# Substitutions in a minibinder against a bacterial MBG domain-containing protein

## Target and site

The target was a bacterial MBG domain-containing protein, or possibly a single domain of it. The site comprised an exposed strand edge, an adjacent hydrophobic patch and the N-terminal segment. None of these binders was made or assayed, so all structures and binding effects are predictions.

Target sequence: MSAANYDITCEQGATFSRKFTVNDNSTPPVARDLSTYSGRMQVRPDVDSSTALLDLLSTGGSPAITLNASGEIEITVTATATAALSQGGVYDLEIESGSGTVERVIQGNFILDKEVTR

Starting binder, 89 residues: SKEEIAALVSVKAEGGELAGSTITLDLDKNEVTITNPKPAEGKKLSVRVPLSYEESLTITFENKGAGVKNDVNKPRIKIRFPKLPPPPQ

This is the structural model for those sequences.
């Protein structure tokens, strides 16, 4: 599976969320069961940067990424986290199966729409 | 084939219509563009693109109204999908 490309625009200081769904190409589509998968999305100023601006995980008590048996991947970045961003960059979203297979789902530019009114 | 790829691309809006919108599929660039998407407040826009001959990804955008910005309020949404590998055997 190869990644789609889509440039995310994130408003600084607002909650950001996006949902992705993985289905097969049958009629009707059958969802991929992602209930055993983990997910990670990083935003970096550029691909070679050693520091991530955001590091979203599917683990933890309030995970930023959720994955389910209906093939749905939902990311959420809190308003506090978006307000703390100083710049955009590039991102990708990866999912990992229980057996360790890693797939990149989507990637692109992460465009920070900075607050004009203060 | 290009016909099979085109059949895997879809754009759906809740309420069934994107009045005034243009949907362009460029099979040479593997790119779908929705110009002036603007679903109604509280409604969703879903765009499906193939990732392989076997699976597709749907990206769902919601117009959550005032106080929450989202990509559907932009003049266009542009998604490029990967060039598909040859079918298995």
């Amino acid at each position: 599976m190869s990644a789609a490309n889509y440039d995310i625009t994130c408003e600084q200081g607002a909650t950001f969320s996006r949902k992705f769904t993985v289905n097969d190409n049958s009629t009707p589509p059958v969802a991929r069961d992602l209930s055993t998968y983990s997910g990670r999305m990083q935003v970096r100023p550029d691909v070679d940067s050693s520091t991530a601006l955001l590091d979203l995980l599917s683990t933890g008590g309030s995970p930023a990424i959720t994955l389910n048996a209906s093939g749905e991947i939902e990311i959420t970045v809190t308003a506090t986290a978006t307000a703390a961003l100083s710049q955009g960059g590039v991102y990708d979203l990866e999912i990992e199966s229980g057996s360790g297979t890693v797939e990149r789902v989507i990637q692109g530019n992460f465009i920070l729409d900075k607050e004009v009114t203060r | 084939s290009k016909e099979e790829i085109a059949a895997l691309v879809s754009v759906k809006a809740e309420g069934g219509e994107l009045a005034g919108s243009t949907i362009t599929l460029d099979l040479d660039k593997n790119e779908v563009t929705i110009t002036n998407p603007k679903p109604a407040e509280g409604k969703k826009l879903s765009v499906r693109v193939p990732l392989s001959y076997e699976e597709s990804l749907t990206i769902t955008f919601e117009n959550k109204g005032a106080g929450v910005k989202n990509d559907v309020n932009k003049p266009r949404i542009k998604i490029r999908f990967p060039k598909l590998p040859p079918p298995p055997q």

The binder's strand 5, residues 55–61, paired with target K19, T21 and N23 through backbone hydrogen bonds, while strand 6 paired with target N5. Each trial modified the reference, meaning the best design at that point, initially the starting binder. Residues are the binder's unless labelled as the target's.

## The turn and the pairing strand

Trial 1 made Y53P+E54D+V68G+K74E, written hereafter with arrows: Y53→P + E54→D + V68→G + K74→E. Y53 and E54 had hydrogen-bonded to target N25 through their backbones, V68 had grazed target E11, and K74 had bonded to target T9. Predicted binding improved, and this design became the reference. The bonds to target N25 persisted, N73 gained one to target E11, and I59 reached target Y6, although some loop hydrogen bonds were lost. Proline may have stiffened the turn, but no substitution was isolated.

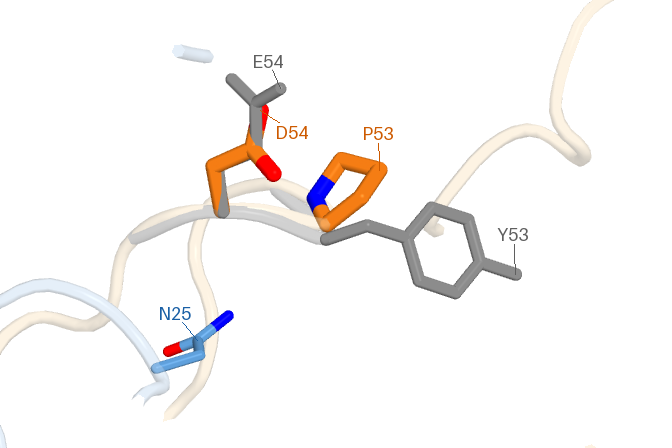
Y53→P and E54→D beside target N25, with old side chains gray, new ones orange and target residues blue. The close-ups each come from a single predicted structure, whose polar contacts are dashed; only those that persist from model to model count as bonds in the text.

Trial 2 combined P53→S + D54→A + K78→V + I79→H. The turn residues had bonded to target N25, K78 had skimmed target N5–D7, and I79 had rested on target Y6. In the model, the set impaired binding. The contacts were essentially the same, leaving a looser turn or a more polar residue 79 as possible causes.

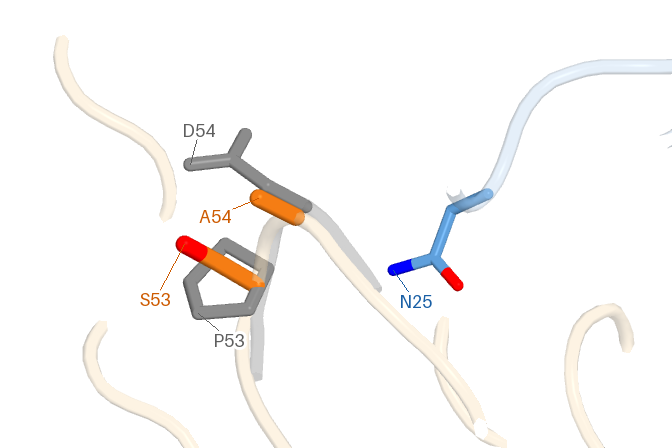
P53→S and D54→A beside target N25.

Trial 3 introduced L57→K + D71→N + E74→Y + I79→F. L57 had packed against target F20, V105 and I106, and D71 had formed a salt bridge with target R18. E74 lightly and I79 more firmly had touched target Y6. The complex was expected to be far weaker, and no reliable binding arrangement emerged. Placing a charge in the hydrophobic patch was a plausible cause, though the other substitutions could have contributed.

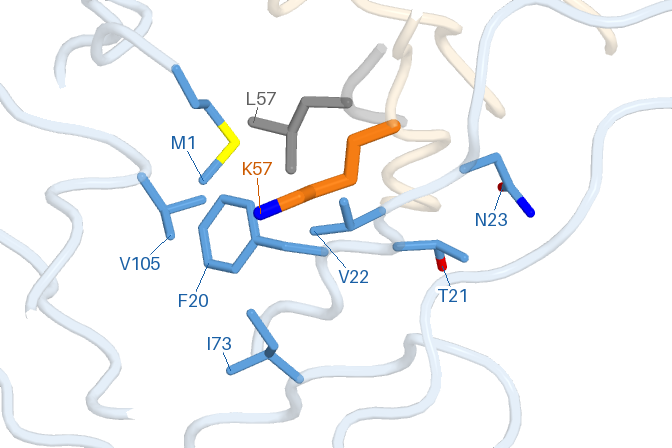
L57→K, with the variant overlaid on the earlier pose, near target F20, V22 and V105.

Trial 4 applied E55→V to a glutamate that paired with target R32 but lay near the like-charged target E103. Predicted binding was about level with the reference. Valine met target M1 and bonded to target N25 through its backbone. Losing an attraction and a repulsion together may have balanced out.

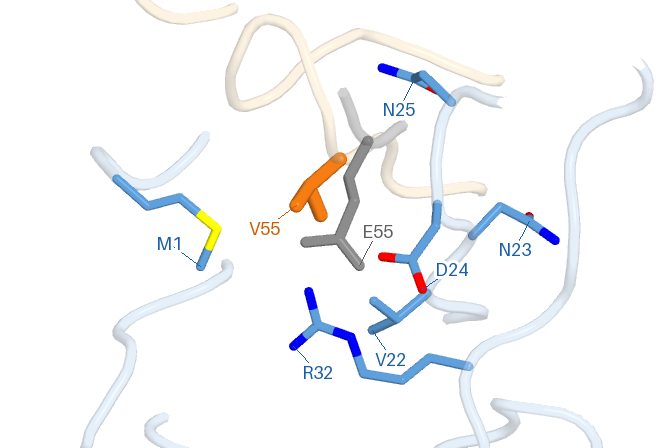
E55→V near target M1, N25 and R32.

## The long loop and flanking strands

Trial 5 made K69→T, replacing a lysine that formed a salt bridge with target E11 and touched target A14. The modeled substitution appeared to leave binding largely unaffected. Threonine held no lasting contact, suggesting that the bridge contributed little, as is common where water competes for charges.

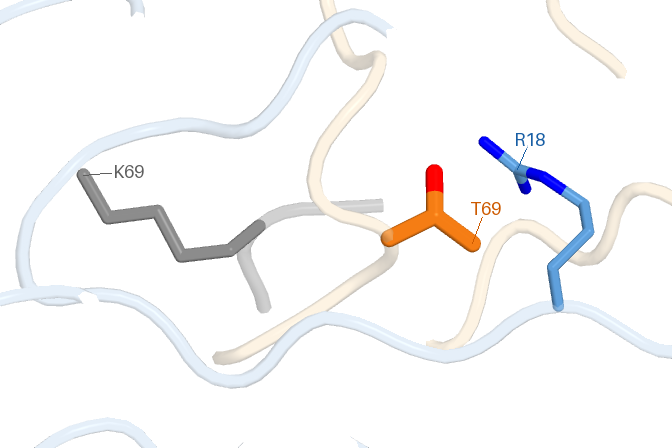
K69→T near target R18, with the old binder overlaid on the new pose.

Trial 6 made D71→G, removing the side chain paired with target R18. The complex was expected to remain about as strong. Glycine only brushed target E11, but N70 gained hydrogen bonds to that residue and packed against target C10, so the loop may have compensated by rearranging.

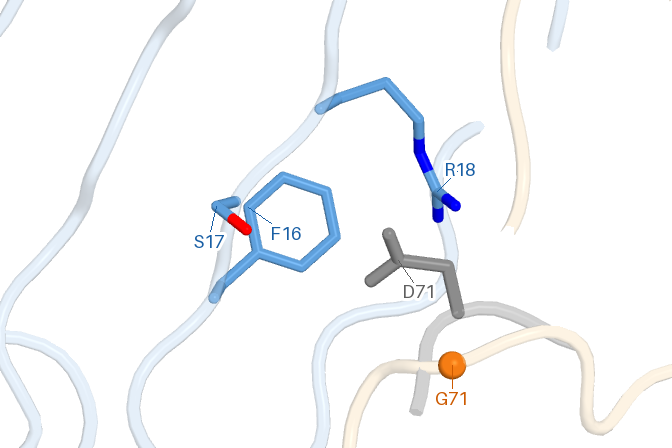
D71→G near target F16, S17 and R18.

Trial 7 combined L51→E + S52→Q + F61→M + E74→S. L51 had touched target M1 and A4, S52 had bonded to target N25, F61 had lain against target Y6 and R18, and E74 had grazed target Y6 and T9. Predicted binding hardly differed from the reference. E51 bonded to the backbone of target A4, while Q52 lost its hydrogen bond and S74 disengaged. M61 kept the phenylalanine's partners, suggesting that a flexible nonpolar chain could serve there.

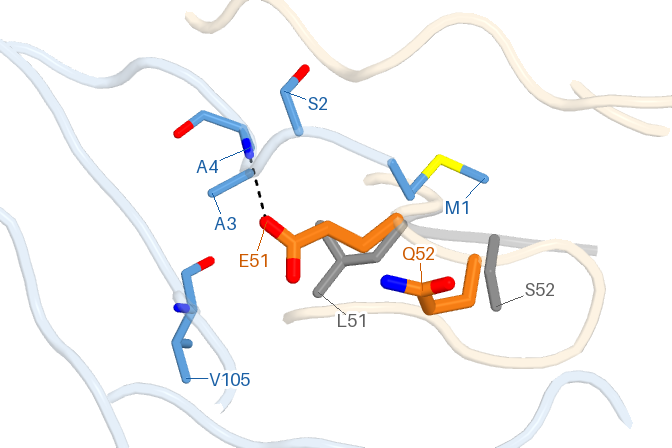
L51→E and S52→Q near target M1, A4 and V105.

Trial 8 applied V49→R to a strand 4 residue in marginal contact with target A4. Modeled binding was impaired. Arginine found no stable partner, and L8 lost its contact with target N25, despite new packing elsewhere. The long, charged side chain may have disturbed the binder's own sheet.

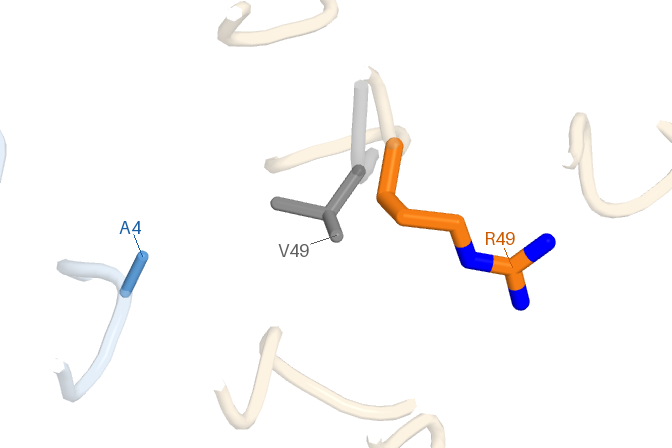
V49→R beside target A4.

Trial 9 introduced K69→V + D71→Q + K78→E + I79→Y. K69 and D71 had paired with target E11 and R18, K78 had skimmed target N5–D7, and I79 had rested on target Y6. The complex was expected to weaken greatly. Both salt bridges disappeared, Q71 bonded to the backbone of target T9, and Y79 still met target Y6. Since each bridge had been dispensable alone, their joint loss or the strand 6 changes may have been responsible.

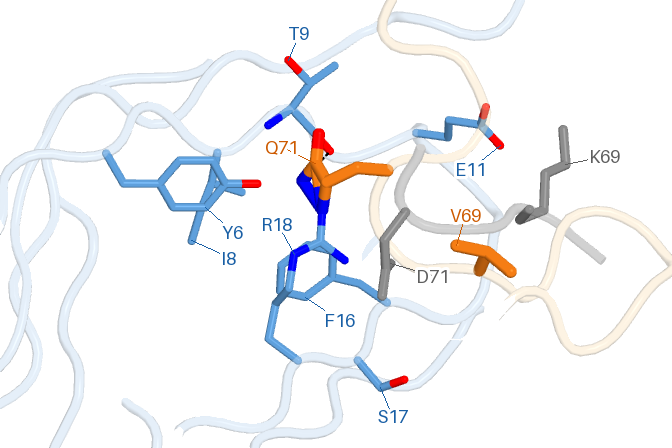
K69→V and D71→Q near target T9, E11 and R18.

## Strand pairings and the hydrophobic patch

Trial 10 made T60→D, where threonine had packed against target K19 and paired with its backbone. Predicted binding was essentially unchanged. Aspartate kept those contacts and added a salt bridge to target K19, but R48 lost a bond to target D24 and I59 left target Y6. Any benefit from the charge pair was apparently small or offset.

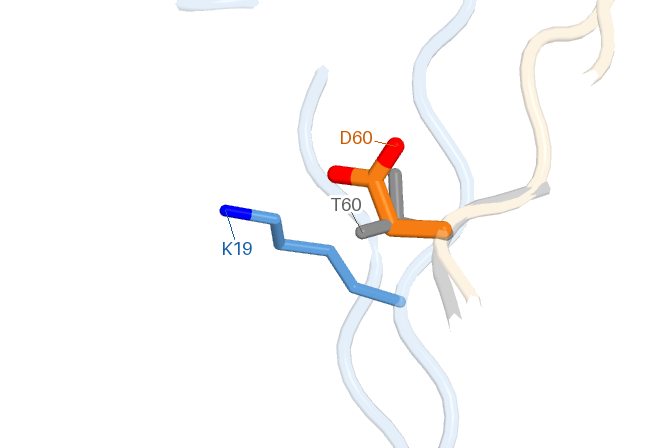
T60→D beside target K19.

Trial 11 applied R80→A to the residue paired with the backbone of target N5. The model showed little effect on binding. Alanine preserved the pairing, which evidently did not need the arginine side chain.

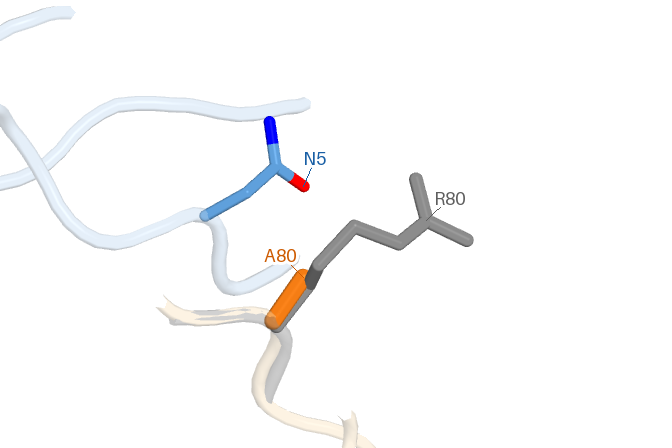
R80→A beside target N5.

Trial 12 combined D54→N + I59→K + N73→Q + P82→T. I59 had nestled among target Y6, R18, F20 and I106. D54 and N73 had bonded to target N25 and E11, respectively, and P82 had touched target S2 and A3. A much weaker complex was expected. K59 retained only target Y6 and F20, Q73 lost its bond, and T60 and F61 also lost packing. Lysine probably suited this largely nonpolar pocket poorly, especially beside the positive target R18, although it was not tried alone.

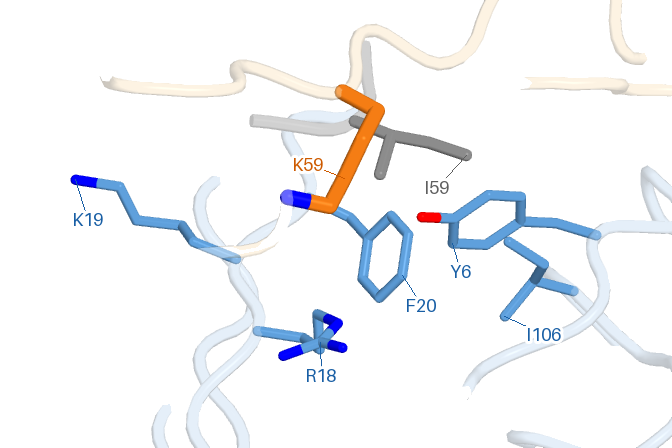
I59→K among target Y6, R18, F20 and I106.

Trial 13 introduced K44→R + L51→I + E55→D + L57→Y. K44 had lain near target K19, L51 against target M1 and A4, E55 against target R32, and L57 in the hydrophobic patch. Predicted binding fell below the reference. The charge relationships with target K19 and R32 persisted, but I51 scarcely reached the target. Y57 exchanged target F20 and I106 for target V22, suggesting that the larger, hydroxyl-bearing ring fitted the patch poorly.

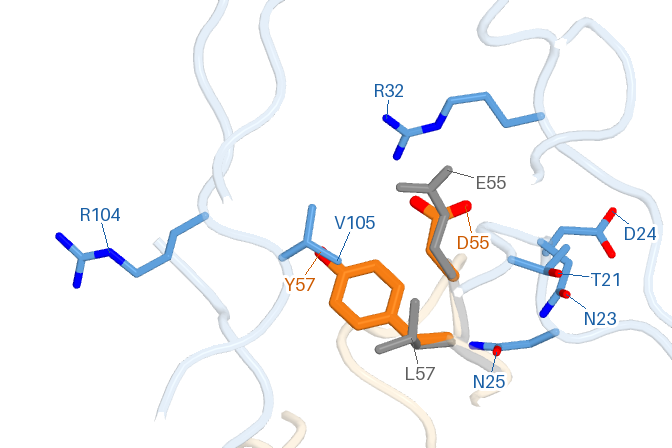
L57→Y and E55→D near target N23, R32 and V105.

Trial 14 made D54→L + L57→F + F61→H + I79→L. D54 had bonded to target N25, L57 had occupied the patch, and F61 and I79 had both contacted target Y6. The modeled set appeared to impair binding. Positions 54, 57 and 79 kept their partners, whereas H61 only grazed target Y6 and R18, and T60 lost packing against target K19. The smaller, more polar histidine may have loosened this end of the strand.

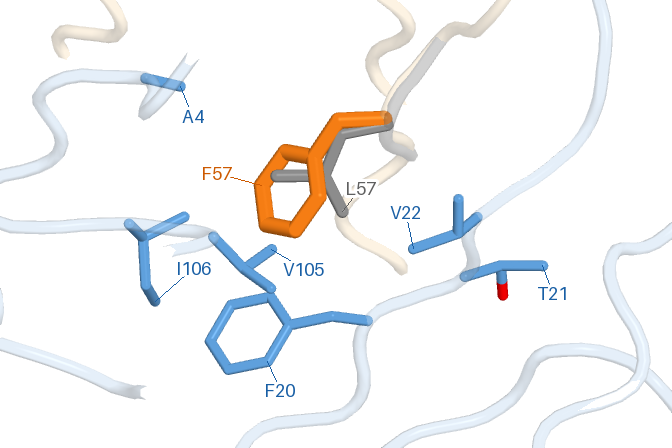
L57→F near target F20, V105 and I106.

## The binder's N-terminus and exposed strand positions

Trial 15 applied S1→D to a residue with no persistent target contact. The complex was expected to strengthen, and this design became the reference. D1 also stayed clear of the target, while E74 gained a hydrogen bond to target Y6. Aspartate can stabilize the start of a helix, but the contacts did not clearly explain the gain.

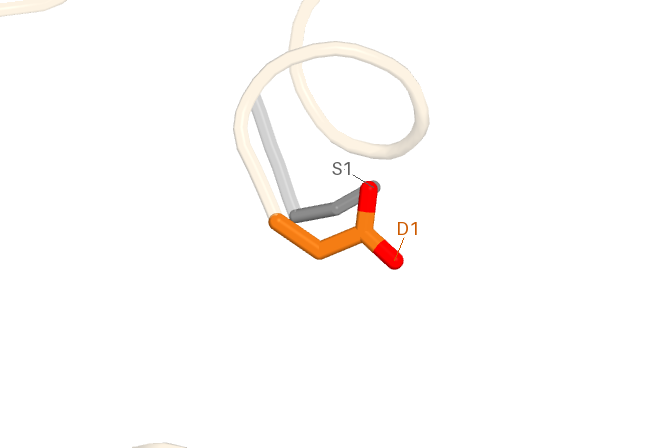
S1→D, with no target residue near enough to be drawn.

Trial 16 combined S56→Y + T58→V + T60→Q + R80→N. These residues had paired with the backbones of target N23, T21, K19 and N5, respectively, and S56 had also bonded to target N25. Predicted binding weakened relative to the reference. The pairings survived and Y56 spread over target N23–N25 and P29, but positions 52 and 56 lost their bonds to target N25, as R48 did to target D24. The bulky ring may have disrupted this polar network.

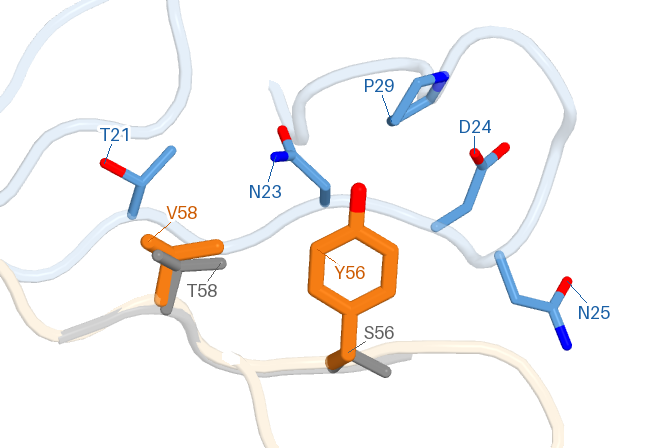
S56→Y and T58→V near target T21, N23, N25 and P29.

Trial 17 introduced S10→E + S46→D + E55→V + N70→D. Neither serine had engaged the target, E55 had paired with target R32, and N70 had brushed target E11, A14 and T15. In the model, binding stayed about the same, so the reference was kept. V55 again met target M1, and the new acidic residues found no steady partners, consistent with peripheral positions.

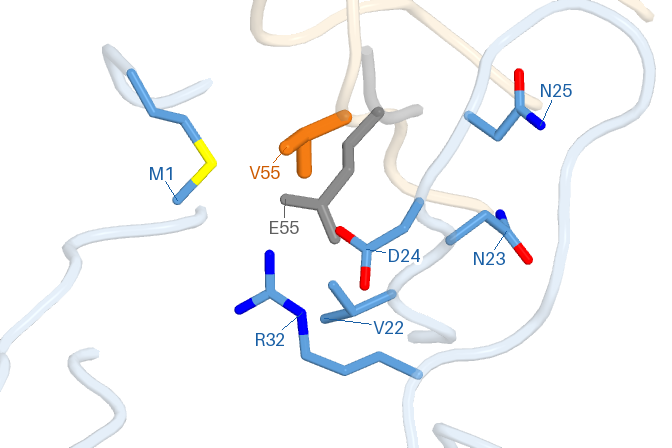
E55→V near target M1, N23 and R32.

## What the target wants from a binder

The best design carried S1→D + Y53→P + E54→D + V68→G + K74→E. It had a confidently modeled interface and was predicted to bind far better than the starting binder.

Final sequence: DKEEIAALVSVKAEGGELAGSTITLDLDKNEVTITNPKPAEGKKLSVRVPLSPDESLTITFENKGAGGKNDVNEPRIKIRFPKLPPPPQ

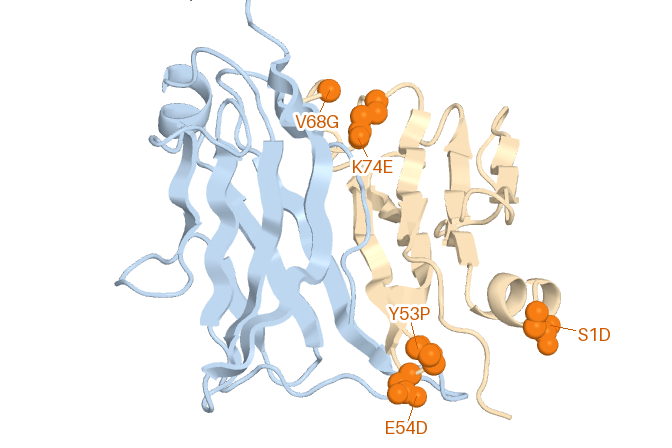
The final complex, with the target pale blue, the binder pale orange and side chains that differ from the start as orange spheres.

The predictions favored backbone pairing from positions 56, 58, 60 and 80, supported by nonpolar side chains: leucine at 57 and isoleucine at 59 against target F20 and I106, with phenylalanine or methionine at 61 and isoleucine at 79 against target Y6. Around target N25, they favored the P53–D54 turn and a small hydrogen-bonding residue at 56. These preferences came from grouped substitutions and remain inferences. Aspartate at position 1 helped on its own in the model.

Salt bridges at 55, 69 and 71 appeared individually dispensable, and adding one at 60 brought no predicted gain. The predictions argued against arginine at 49 and, less directly, against lysine at 57 or 59, aromatic rings at 56, 57 or 79, and histidine at 61.